Designing a nanobody against a YhcH/YjgK/YiaL family protein

The target is a YhcH/YjgK/YiaL family protein from Actinomycetes.

Target sequence: MIIDTLDHRSRYADIPGLAEILDTIMGLGTDVEPGTIELAEEIGAVNIFSYDAADPEVKTQFEAHRRFADVHVVLEGEETIKLAALDALTPATEFDEETDFGLHKGPTTVTVNLQPGWFVVAFPNDAHLPGVWTDGPSRVLKAVGKLRVA

Its site combines strands, which carry Thr36, Glu38, Asn47, Phe49, Tyr51 and Phe68, with loops carrying Glu33, Lys59, Thr99 and Phe101. The binder is a 126-residue nanobody that meets this surface mainly through its CDR3 loop.

Starting nanobody: QVQLQESGGGLVQAGGSLTLSCAVSGLTSSIDAMGWFRQAPGKEREFVAAIDWSGGKTYYTDSVKGRFTISRDNAKNTVFLQMNSLKPEDTAVYYCAAARVSNIFGAAGDYMYQYWGQGTQVTVSS

The two are predicted to dock like this:
């Protein structure tokens, strides 16, 4: 996993496609409309959406992906992202190859307060629980890059 | 904006069938995916099924595979959930949801959906 500020993104320039995703996200303002920005097929896409962060006592399952790494950036607001090593968790669902998605149960290993100016990269072995609140109910404007890794 | 209205919920005996409908109105050209979620009392809201608006691909949670079918009627801007072989554990409030993202990897993630219906109660008696 990577957890860093956007100002330090040059540290990761050797990861194919990550700079393109992060540069695309950094070009967004807080008035951006929800939608998808498609990049080159070998790179992936950026999804842009808003939501009310969920109660961390209610939303407890981790997601994981096999073909894409997730790049999480909050454009406005804040949220908590919980992470764990995938092999330390128990599957809650069978993995769905069509959606590149599976849910998992187990203890949190890493907790990140994700604010504007930061990014998180979750690779296939980095199970993640995004979109829960930090200090009670909050609205979040989110960009999620889908970075092809397989 | 987009508005979603569920219908077709009700009381049904175990082993029975029910069809939920979700009528979609407003700026429907901005929708790229539709999903069904459900929430039983005291539980997390969980993914049930999703359909890619343009591609027609469908996705299901394991507990409903082979029993539930999501479909779309493009002429009526309506999404359906056909529920067969119902079990008491299918009892929940069912929500229709819509997403404005064309890349639906992670379609089971509820935070990706921008529009939600009010929900319709499904009760399966033993």
């Amino acid at each position: 996993m990577i957890i860093d500020t956007l100002d330090h993104r040059s540290r990761y320039a050797d990861i194919p496609g990550l700079a393109e995703i992060l540069d695309t996200i950094m070009g967004l303002g807080t008035d951006v409309e929800p939608g998808t920005i498609e990049l080159a097929e070998e790179i992936g896409a950026v999804n842009i959406f808003s939501y009310d962060a969920a109660d961390p006592e209610v939303k407890t399952q981790f997601e994981a992906h096999r073909r894409f790494a997730d790049v999480h950036v909050v454009l406005e607001g804040e949220e908590t992202i919980k992470l764990a090593a995938l092999d330390a968790l128990t599957p809650a669902t069978e993995f769905d190859e069509e959606t590149d998605f599976g849910l998992h149960k187990g203890p949190t290993t890493v907790t990140v307060n994700l604010q504007p100016g930061w990014f998180v990269v979750a690779f296939p072995n980095d199970a993640h629980l995004p979109g829960v609140w930090t200090d009670g109910p909050s609205r979040v404007l989110k960009a999620v890059g889908k970075l092809r890794v397989a | 904006q987009v508005q979603l209205q569920e219908s077709g919920g009700g009381l049904v005996q175990a082993g029975g069938s029910l069809t939920l409908s979700c009528a979609v109105s407003g700026l429907t050209s901005s929708i790229d995916a539709m999903g069904w979620f459900r929430q039983a009392p005291g539980k997390e809201r969980e993914f049930v099924a999703a359909i890619d608006w343009s591609g027609g691909k469908t996705y299901y949670t394991d507990s409903v595979k082979g029993r539930f079918t999501i479909s779309r009627d493009n002429a009526k801007n309506t999404v359906f959930l056909q529920m067969n072989s119902l079990k008491p554990e299918d009892t929940a409030v069912y929500y229709c949801a819509a997403a404005r993202v064309s890349n639906i990897f992670g379609a089971a993630g509820d935070y990706m959906y921008q529009y939600w219906g009010q929900g319709t109660q499904v009760t399966v008696s033993s």

All structures and effects on binding described here come from computation, and none from experiment. Numbering is sequential along each chain rather than by an antibody scheme. Mutations are in the nanobody, and in CDR3 unless otherwise stated. Each trial is compared with the current lead, initially the starting design.

Trial 1. What happens when Val101 is changed to Asn? Result: The variant comes out far behind in the prediction and is dropped. Valine packs against target Gly35, Asn47 and Phe49. Losing that nonpolar contact may be costly in this setting, but the variant has no reliable pose to confirm it.

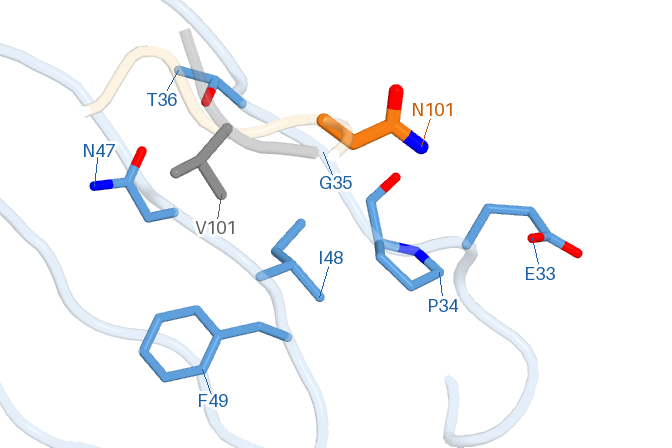
Val101 to Asn, overlaid on the earlier pose near target Gly35, Asn47 and Phe49, with the old side chain gray, the new one orange and target residues blue. These views use one predicted model apiece and draw its polar contacts as dashes; a bond that most other predictions lack is treated as absent in the text.

Trial 2. How does the design respond to Ser102 to Arg with Gly109 to Gln? Result: The pair is predicted to be beneficial and gives a new lead. Arg102 keeps the backbone hydrogen bond to target Thr36 and adds a salt bridge to Glu38. Where glycine only grazes target Phe101, Gln109 rests against it and Glu63, and hydrogen bonds to His65. Either longer side chain could account for the gain.

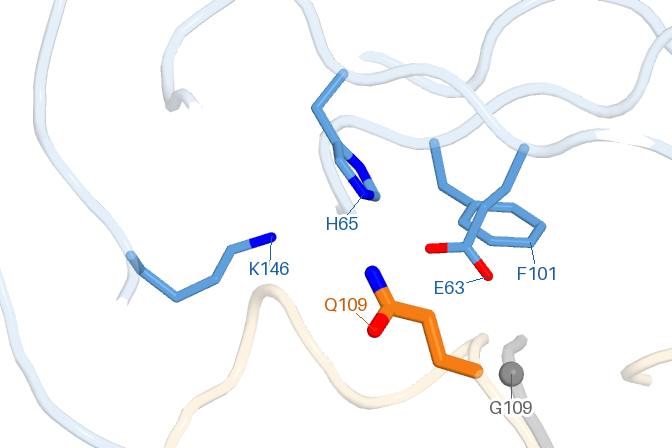
Gly109 to Gln beside target Glu63, His65 and Phe101.

Trial 3. What follows from Arg100 to Glu, Val101 to Ile, Ala108 to Gly and Met112 to His? Result: The set is predicted to be neutral, so the current lead stays. Glu100 loses the salt bridge to target Glu33, Gly108 nearly leaves target Phe101, and His112 retains Phe49 but not Asn47. The larger Ile101 adds packing on target Pro34 and Gly35, which may offset those losses.

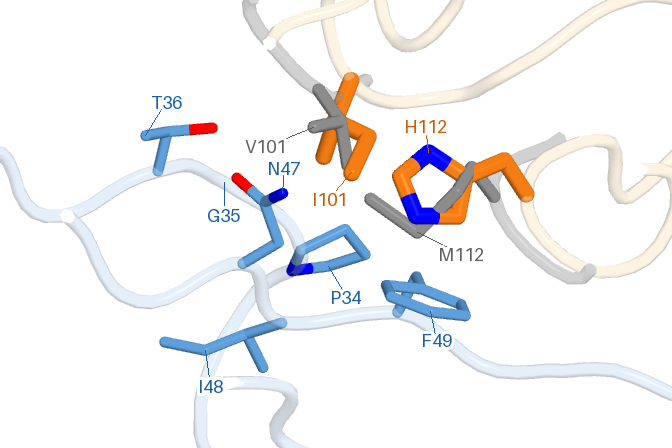
Val101 to Ile and Met112 to His near target Pro34, Asn47 and Phe49.

Trial 4. What is the effect of Tyr59 to Trp in CDR2, Val101 to Arg, Phe105 to Tyr and Tyr111 to His? Result: The prediction puts this variant far behind, and it is discarded. All four original residues touch the target, with Tyr111 lying against its Phe49, Tyr51 and Pro130. No dependable pose emerges, so the contacts cannot single out a cause.

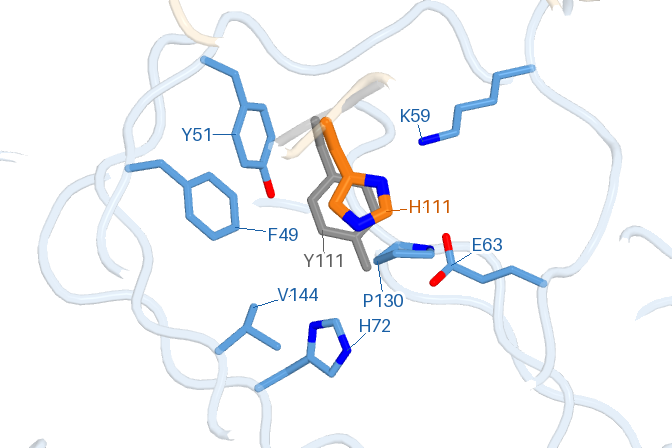
Tyr111 to His, overlaid on the earlier pose near target Phe49, Tyr51 and Pro130.

Trial 5. How do Ile104 to Arg, Phe105 to Tyr, Tyr111 to Arg and Met112 to Leu fare? Result: They come out ahead in the prediction and are carried forward. Arg104 forms a salt bridge to target Glu38, where isoleucine has no steady contact. Tyr105 keeps target Phe68 and Lys146, adds Thr36 and Ala45, and hydrogen bonds to Glu38. Arg111 preserves the tyrosine's packing and pairs with target Glu63, despite the like charge of Lys59 nearby, while Leu112 stays on Phe49. Better matching of the target's acidic groups plausibly helps.

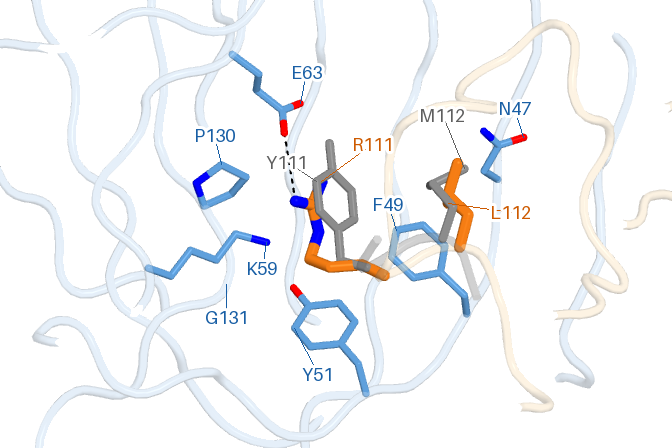
Tyr111 to Arg and Met112 to Leu near target Phe49, Tyr51 and Glu63.

Trial 6. What comes of Gly55 to Asp in CDR2, Arg102 to Ala, Tyr105 to Phe and Arg111 to Tyr? Result: The predicted effect is neutral, and the current lead is kept. Position 55 makes no lasting contact either way. Salt bridges to target Glu38 and Glu63 disappear, as do the hydrogen bonds of Tyr105, but much of the packing survives. Nanobody Gln109 gains hydrogen bonds to target Glu63 and His65, perhaps compensating.

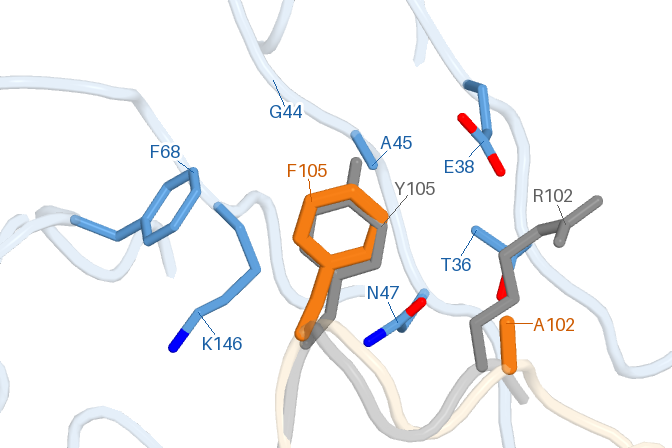
Tyr105 to Phe and Arg102 to Ala near target Thr36, Glu38 and Phe68.

Trial 7. Where do Arg102 to Lys, Tyr105 to Ile, Asp110 to Ser and Arg111 to Leu leave the design? Result: It falls behind in the prediction, and the mutations are dropped. Salt bridges from positions 102, 110 and 111 to target Glu38, Lys59 and Glu63, respectively, all go. Ile105 holds only target Phe68 and Lys146, and Leu111 loses Phe49. Shedding both charge pairs and packing probably explains the decline.

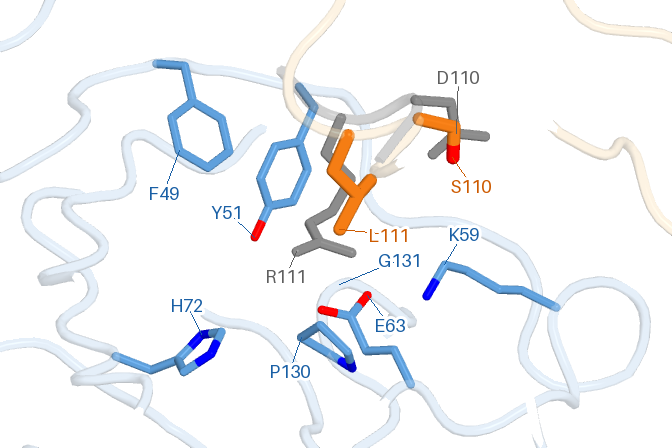
Arg111 to Leu and Asp110 to Ser near target Phe49, Tyr51 and Lys59.

Trial 8. What do Val101 to Gln, Arg104 to Tyr, Ala108 to Asp and Arg111 to Asp do? Result: Together they are predicted to be deleterious and are not kept. The nanobody adopts a different pose. Gln101 retains only target Asn47, Tyr104 leaves Glu38 for the Lys59 region, Asp108 loses its hold on target Thr99 and Phe101, and Asp111 trades Glu63 for Arg139. Added negative charge may suit the acidic site poorly.

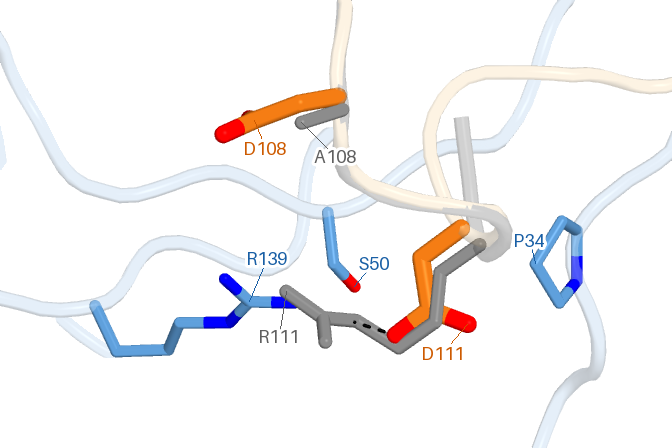
Arg111 to Asp and Ala108 to Asp, with the old binder overlaid on the new pose and target Pro34, Ser50 and Arg139 drawn.

Trial 9. How does the nanobody respond to Thr58 to Ser and Tyr59 to Phe in CDR2, plus Tyr105 to Asp and Ala108 to Gly? Result: A strongly deleterious effect is predicted, leaving the current lead in place. The pose is uncertain. Asp105 is a likely suspect, since it replaces a well-packed ring with a negative charge near target Glu38, though the other mutations alter contacts with the target's Glu98 to Phe101 stretch.

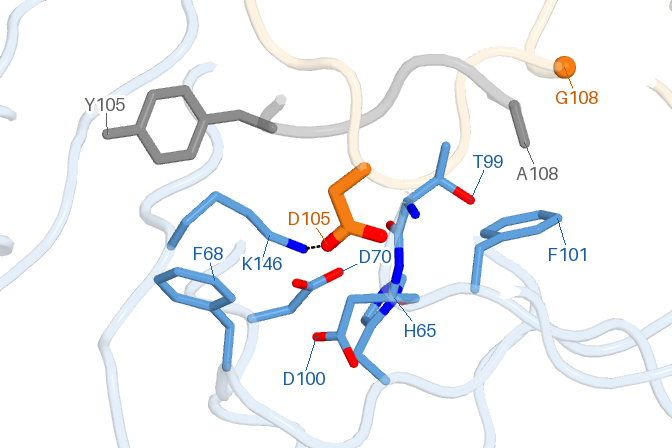
Tyr105 to Asp and Ala108 to Gly, with target Phe68, Thr99 and Phe101.

Trial 10. What about Asp32 to Asn in CDR1, Gly55 to Ser in CDR2, Val101 to Asn and Ala108 to Asn? Result: This combination comes out ahead in the prediction and becomes the current lead. Positions 32 and 55 have no steady contacts, and Asn108 packs on target Thr99 and Phe101 as alanine does. Asn101 adds hydrogen bonds to the target backbone at Gly35 and Ile48, which valine's side chain cannot make. Nanobody Arg111 gains one to target Gly131, while Asp110 loses its salt bridge. The contrast with trial 1 suggests that the value of Asn101 depends on the surrounding sequence.

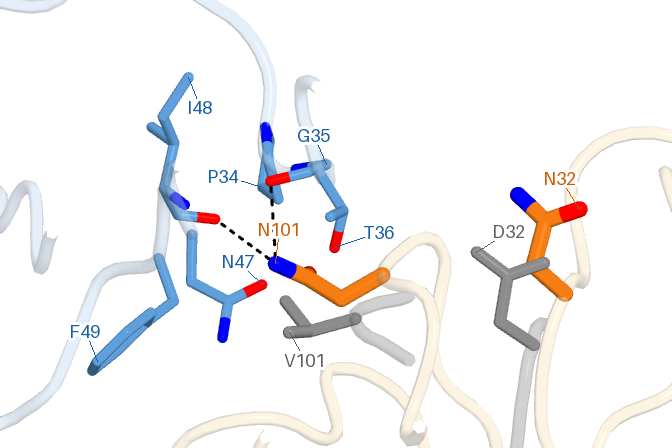
Val101 to Asn and Asp32 to Asn, with target Gly35, Asn47 and Ile48.

Trial 11. What is the outcome of Asn101 to Met, Arg102 to Leu, Arg104 to Tyr and Tyr105 to Phe? Result: The variant lands far behind in the prediction and is set aside. It cannot be placed with confidence. The mutations remove side chains that bond to the target backbone, Glu38 and Glu41 (now the partner of Arg104), and that combined polar loss may be too much.

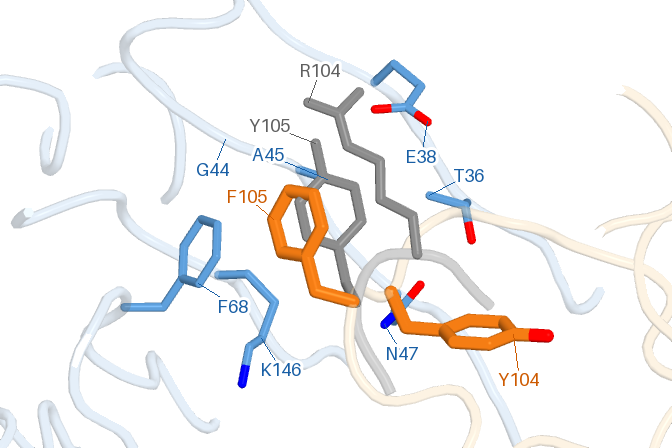
Tyr105 to Phe and Arg104 to Tyr, overlaid on the earlier pose near target Glu38 and Phe68.

Trial 12. How do Arg100 to Tyr and Gln114 to Phe affect the design? Result: The pair is predicted to be strongly deleterious and is dropped. Both original residues touch target Pro34, and Arg100 also pairs with Glu33. Two rings might crowd this spot while forfeiting the salt bridge, but there is no trustworthy pose to check.

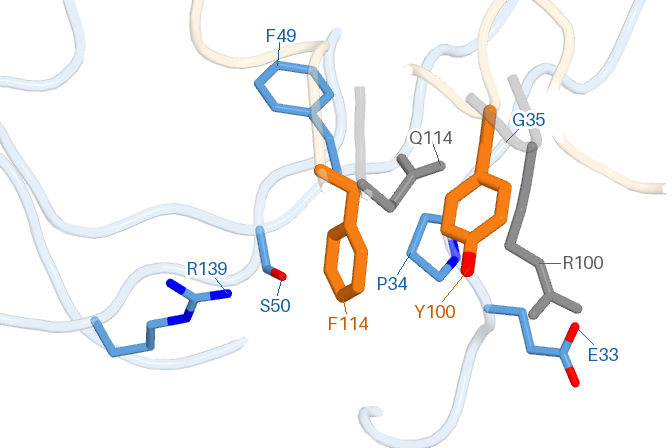
Arg100 to Tyr and Gln114 to Phe, with target Glu33 and Pro34.

Trial 13. What does Ala99 to Ser do by itself? Result: It is predicted to be beneficial and joins the current lead. Neither residue steadily touches the target, although nanobody Leu112 gains packing on target Phe49. Direct contacts do not explain the gain, which could reflect a change in how CDR3 is held.

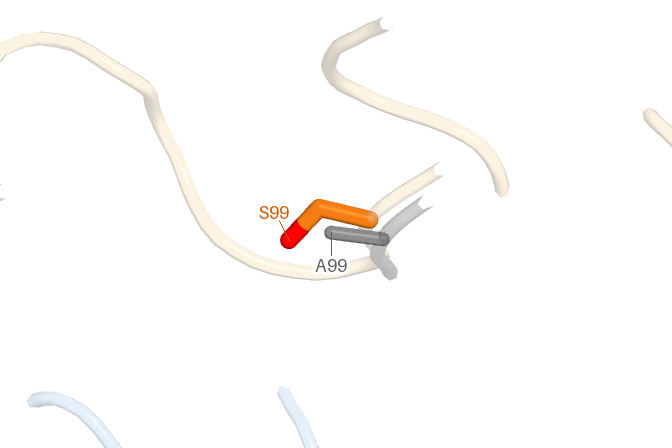
Ala99 to Ser, with no target residue close enough to draw.

Trial 14. What happens with Arg102 to Leu and Tyr105 to Arg? Result: In the prediction the variant comes out far behind, so neither is kept. No convincing pose is found. Both original side chains bond to target Glu38, and the flexible arginine may be a poor substitute for a ring packed against target Phe68 and positively charged Lys146.

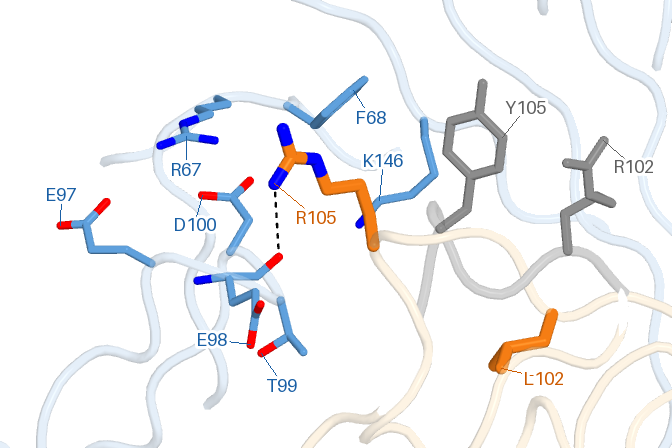
Arg102 to Leu and Tyr105 to Arg, with target Arg67, Phe68 and Lys146.

Trial 15. How do Arg100 to Glu, Asn101 to Ile, Arg102 to Ser and Arg111 to Tyr fare? Result: The set is predicted to be strongly deleterious, and the current lead stands. Salt bridges from positions 100 and 102 to target Glu33 and Glu38 vanish, along with hydrogen bonds to the target backbone at Pro34, Gly35, Ile48 and Gly131. Much packing remains, and Arg104 picks up target Glu38, but this apparently cannot replace the lost network.

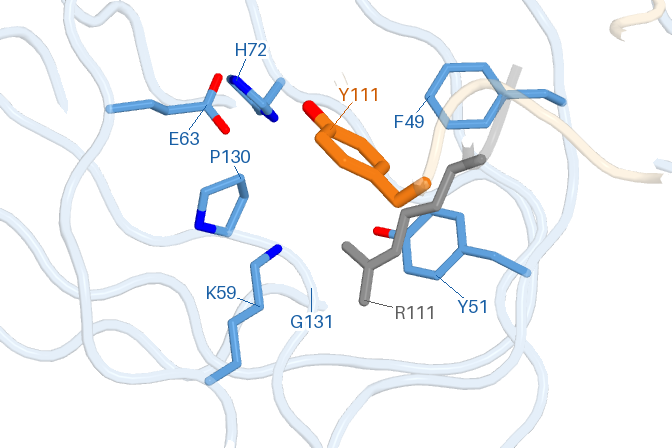
Arg111 to Tyr near target Phe49, Tyr51 and Gly131.

Trial 16. What follows from Arg100 to Asn, Arg104 to Tyr, Tyr105 to Phe and Gln109 to Val? Result: The prediction leaves this variant far behind, and it is discarded. Its pose is unresolved. Gln109 only brushes the target, so removing the partners of target Glu33, Glu41 and Glu38 seems the likelier cause.

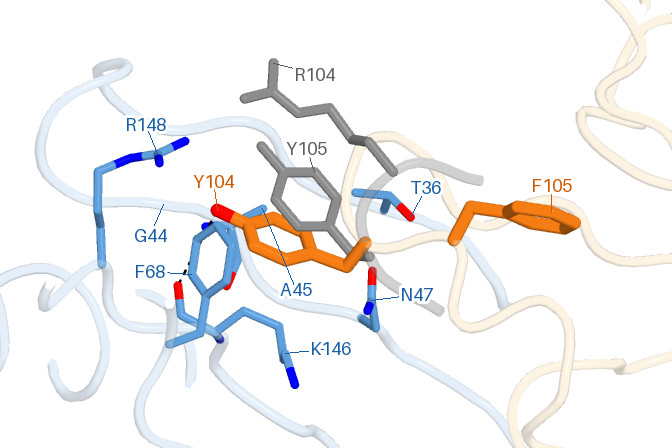
Tyr105 to Phe and Arg104 to Tyr, with target Phe68, Lys146 and Arg148.

Trial 17. What is the effect of Asn101 to Ile alone? Result: It is predicted to be deleterious, so asparagine stays. Isoleucine packs against target Gly35, Asn47 and Phe49 but loses the hydrogen bonds to Asn47 and the backbone of Gly35 and Ile48. In this loop, those bonds appear to outweigh the extra packing.

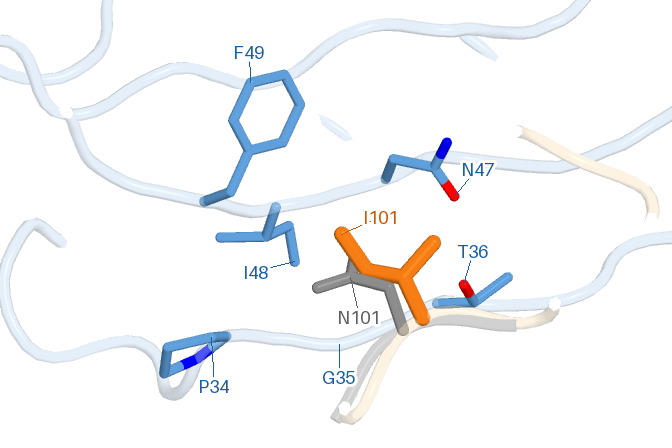
Asn101 to Ile near target Gly35, Asn47, Ile48 and Phe49.

The best design is that of trial 13, which also carries the mutations from trials 2, 5 and 10. It comes out far ahead of the start in the prediction, with a confidently modelled interface.

Final nanobody: QVQLQESGGGLVQAGGSLTLSCAVSGLTSSINAMGWFRQAPGKEREFVAAIDWSSGKTYYTDSVKGRFTISRDNAKNTVFLQMNSLKPEDTAVYYCAASRNRNRYGANQDRLYQYWGQGTQVTVSS

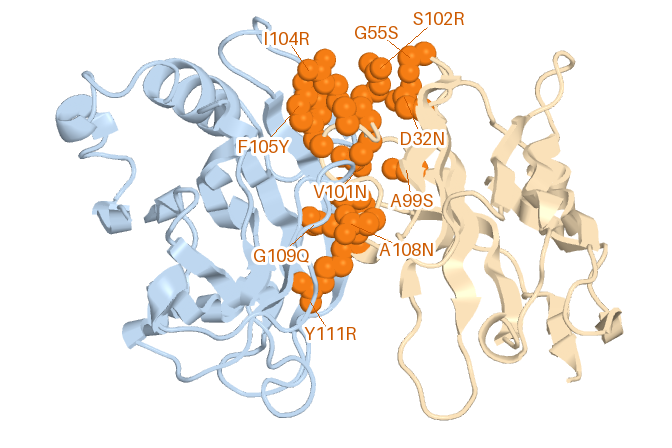
The final complex, with the target pale blue, the binder pale orange and side chains that differ from the start as orange spheres.

What does this target want from a binder? The predictions favor a CDR3 that meets acidic groups with positive charge: nanobody Arg100, Arg102 and Arg104 pair with target Glu33, Glu38 and Glu41, respectively. They favor an aromatic ring at position 105 against target Phe68 and Lys146, with tyrosine also bonding to Glu38. Position 111 suits a large side chain, arginine or tyrosine, across target Phe49 and Tyr51, supported by Leu112 on Phe49. In the final loop, single mutations support Asn101, which hydrogen bonds to the target backbone, and Ser99, which seems to act indirectly.

The predictions discourage stripping several polar contacts at once from positions 100 to 105, although some such losses are tolerated when other contacts form. Nonaromatic residues at 105, tyrosine at 104 and aspartate at 108 or 111 are also best avoided, with the caveat that each is tested only alongside other mutations.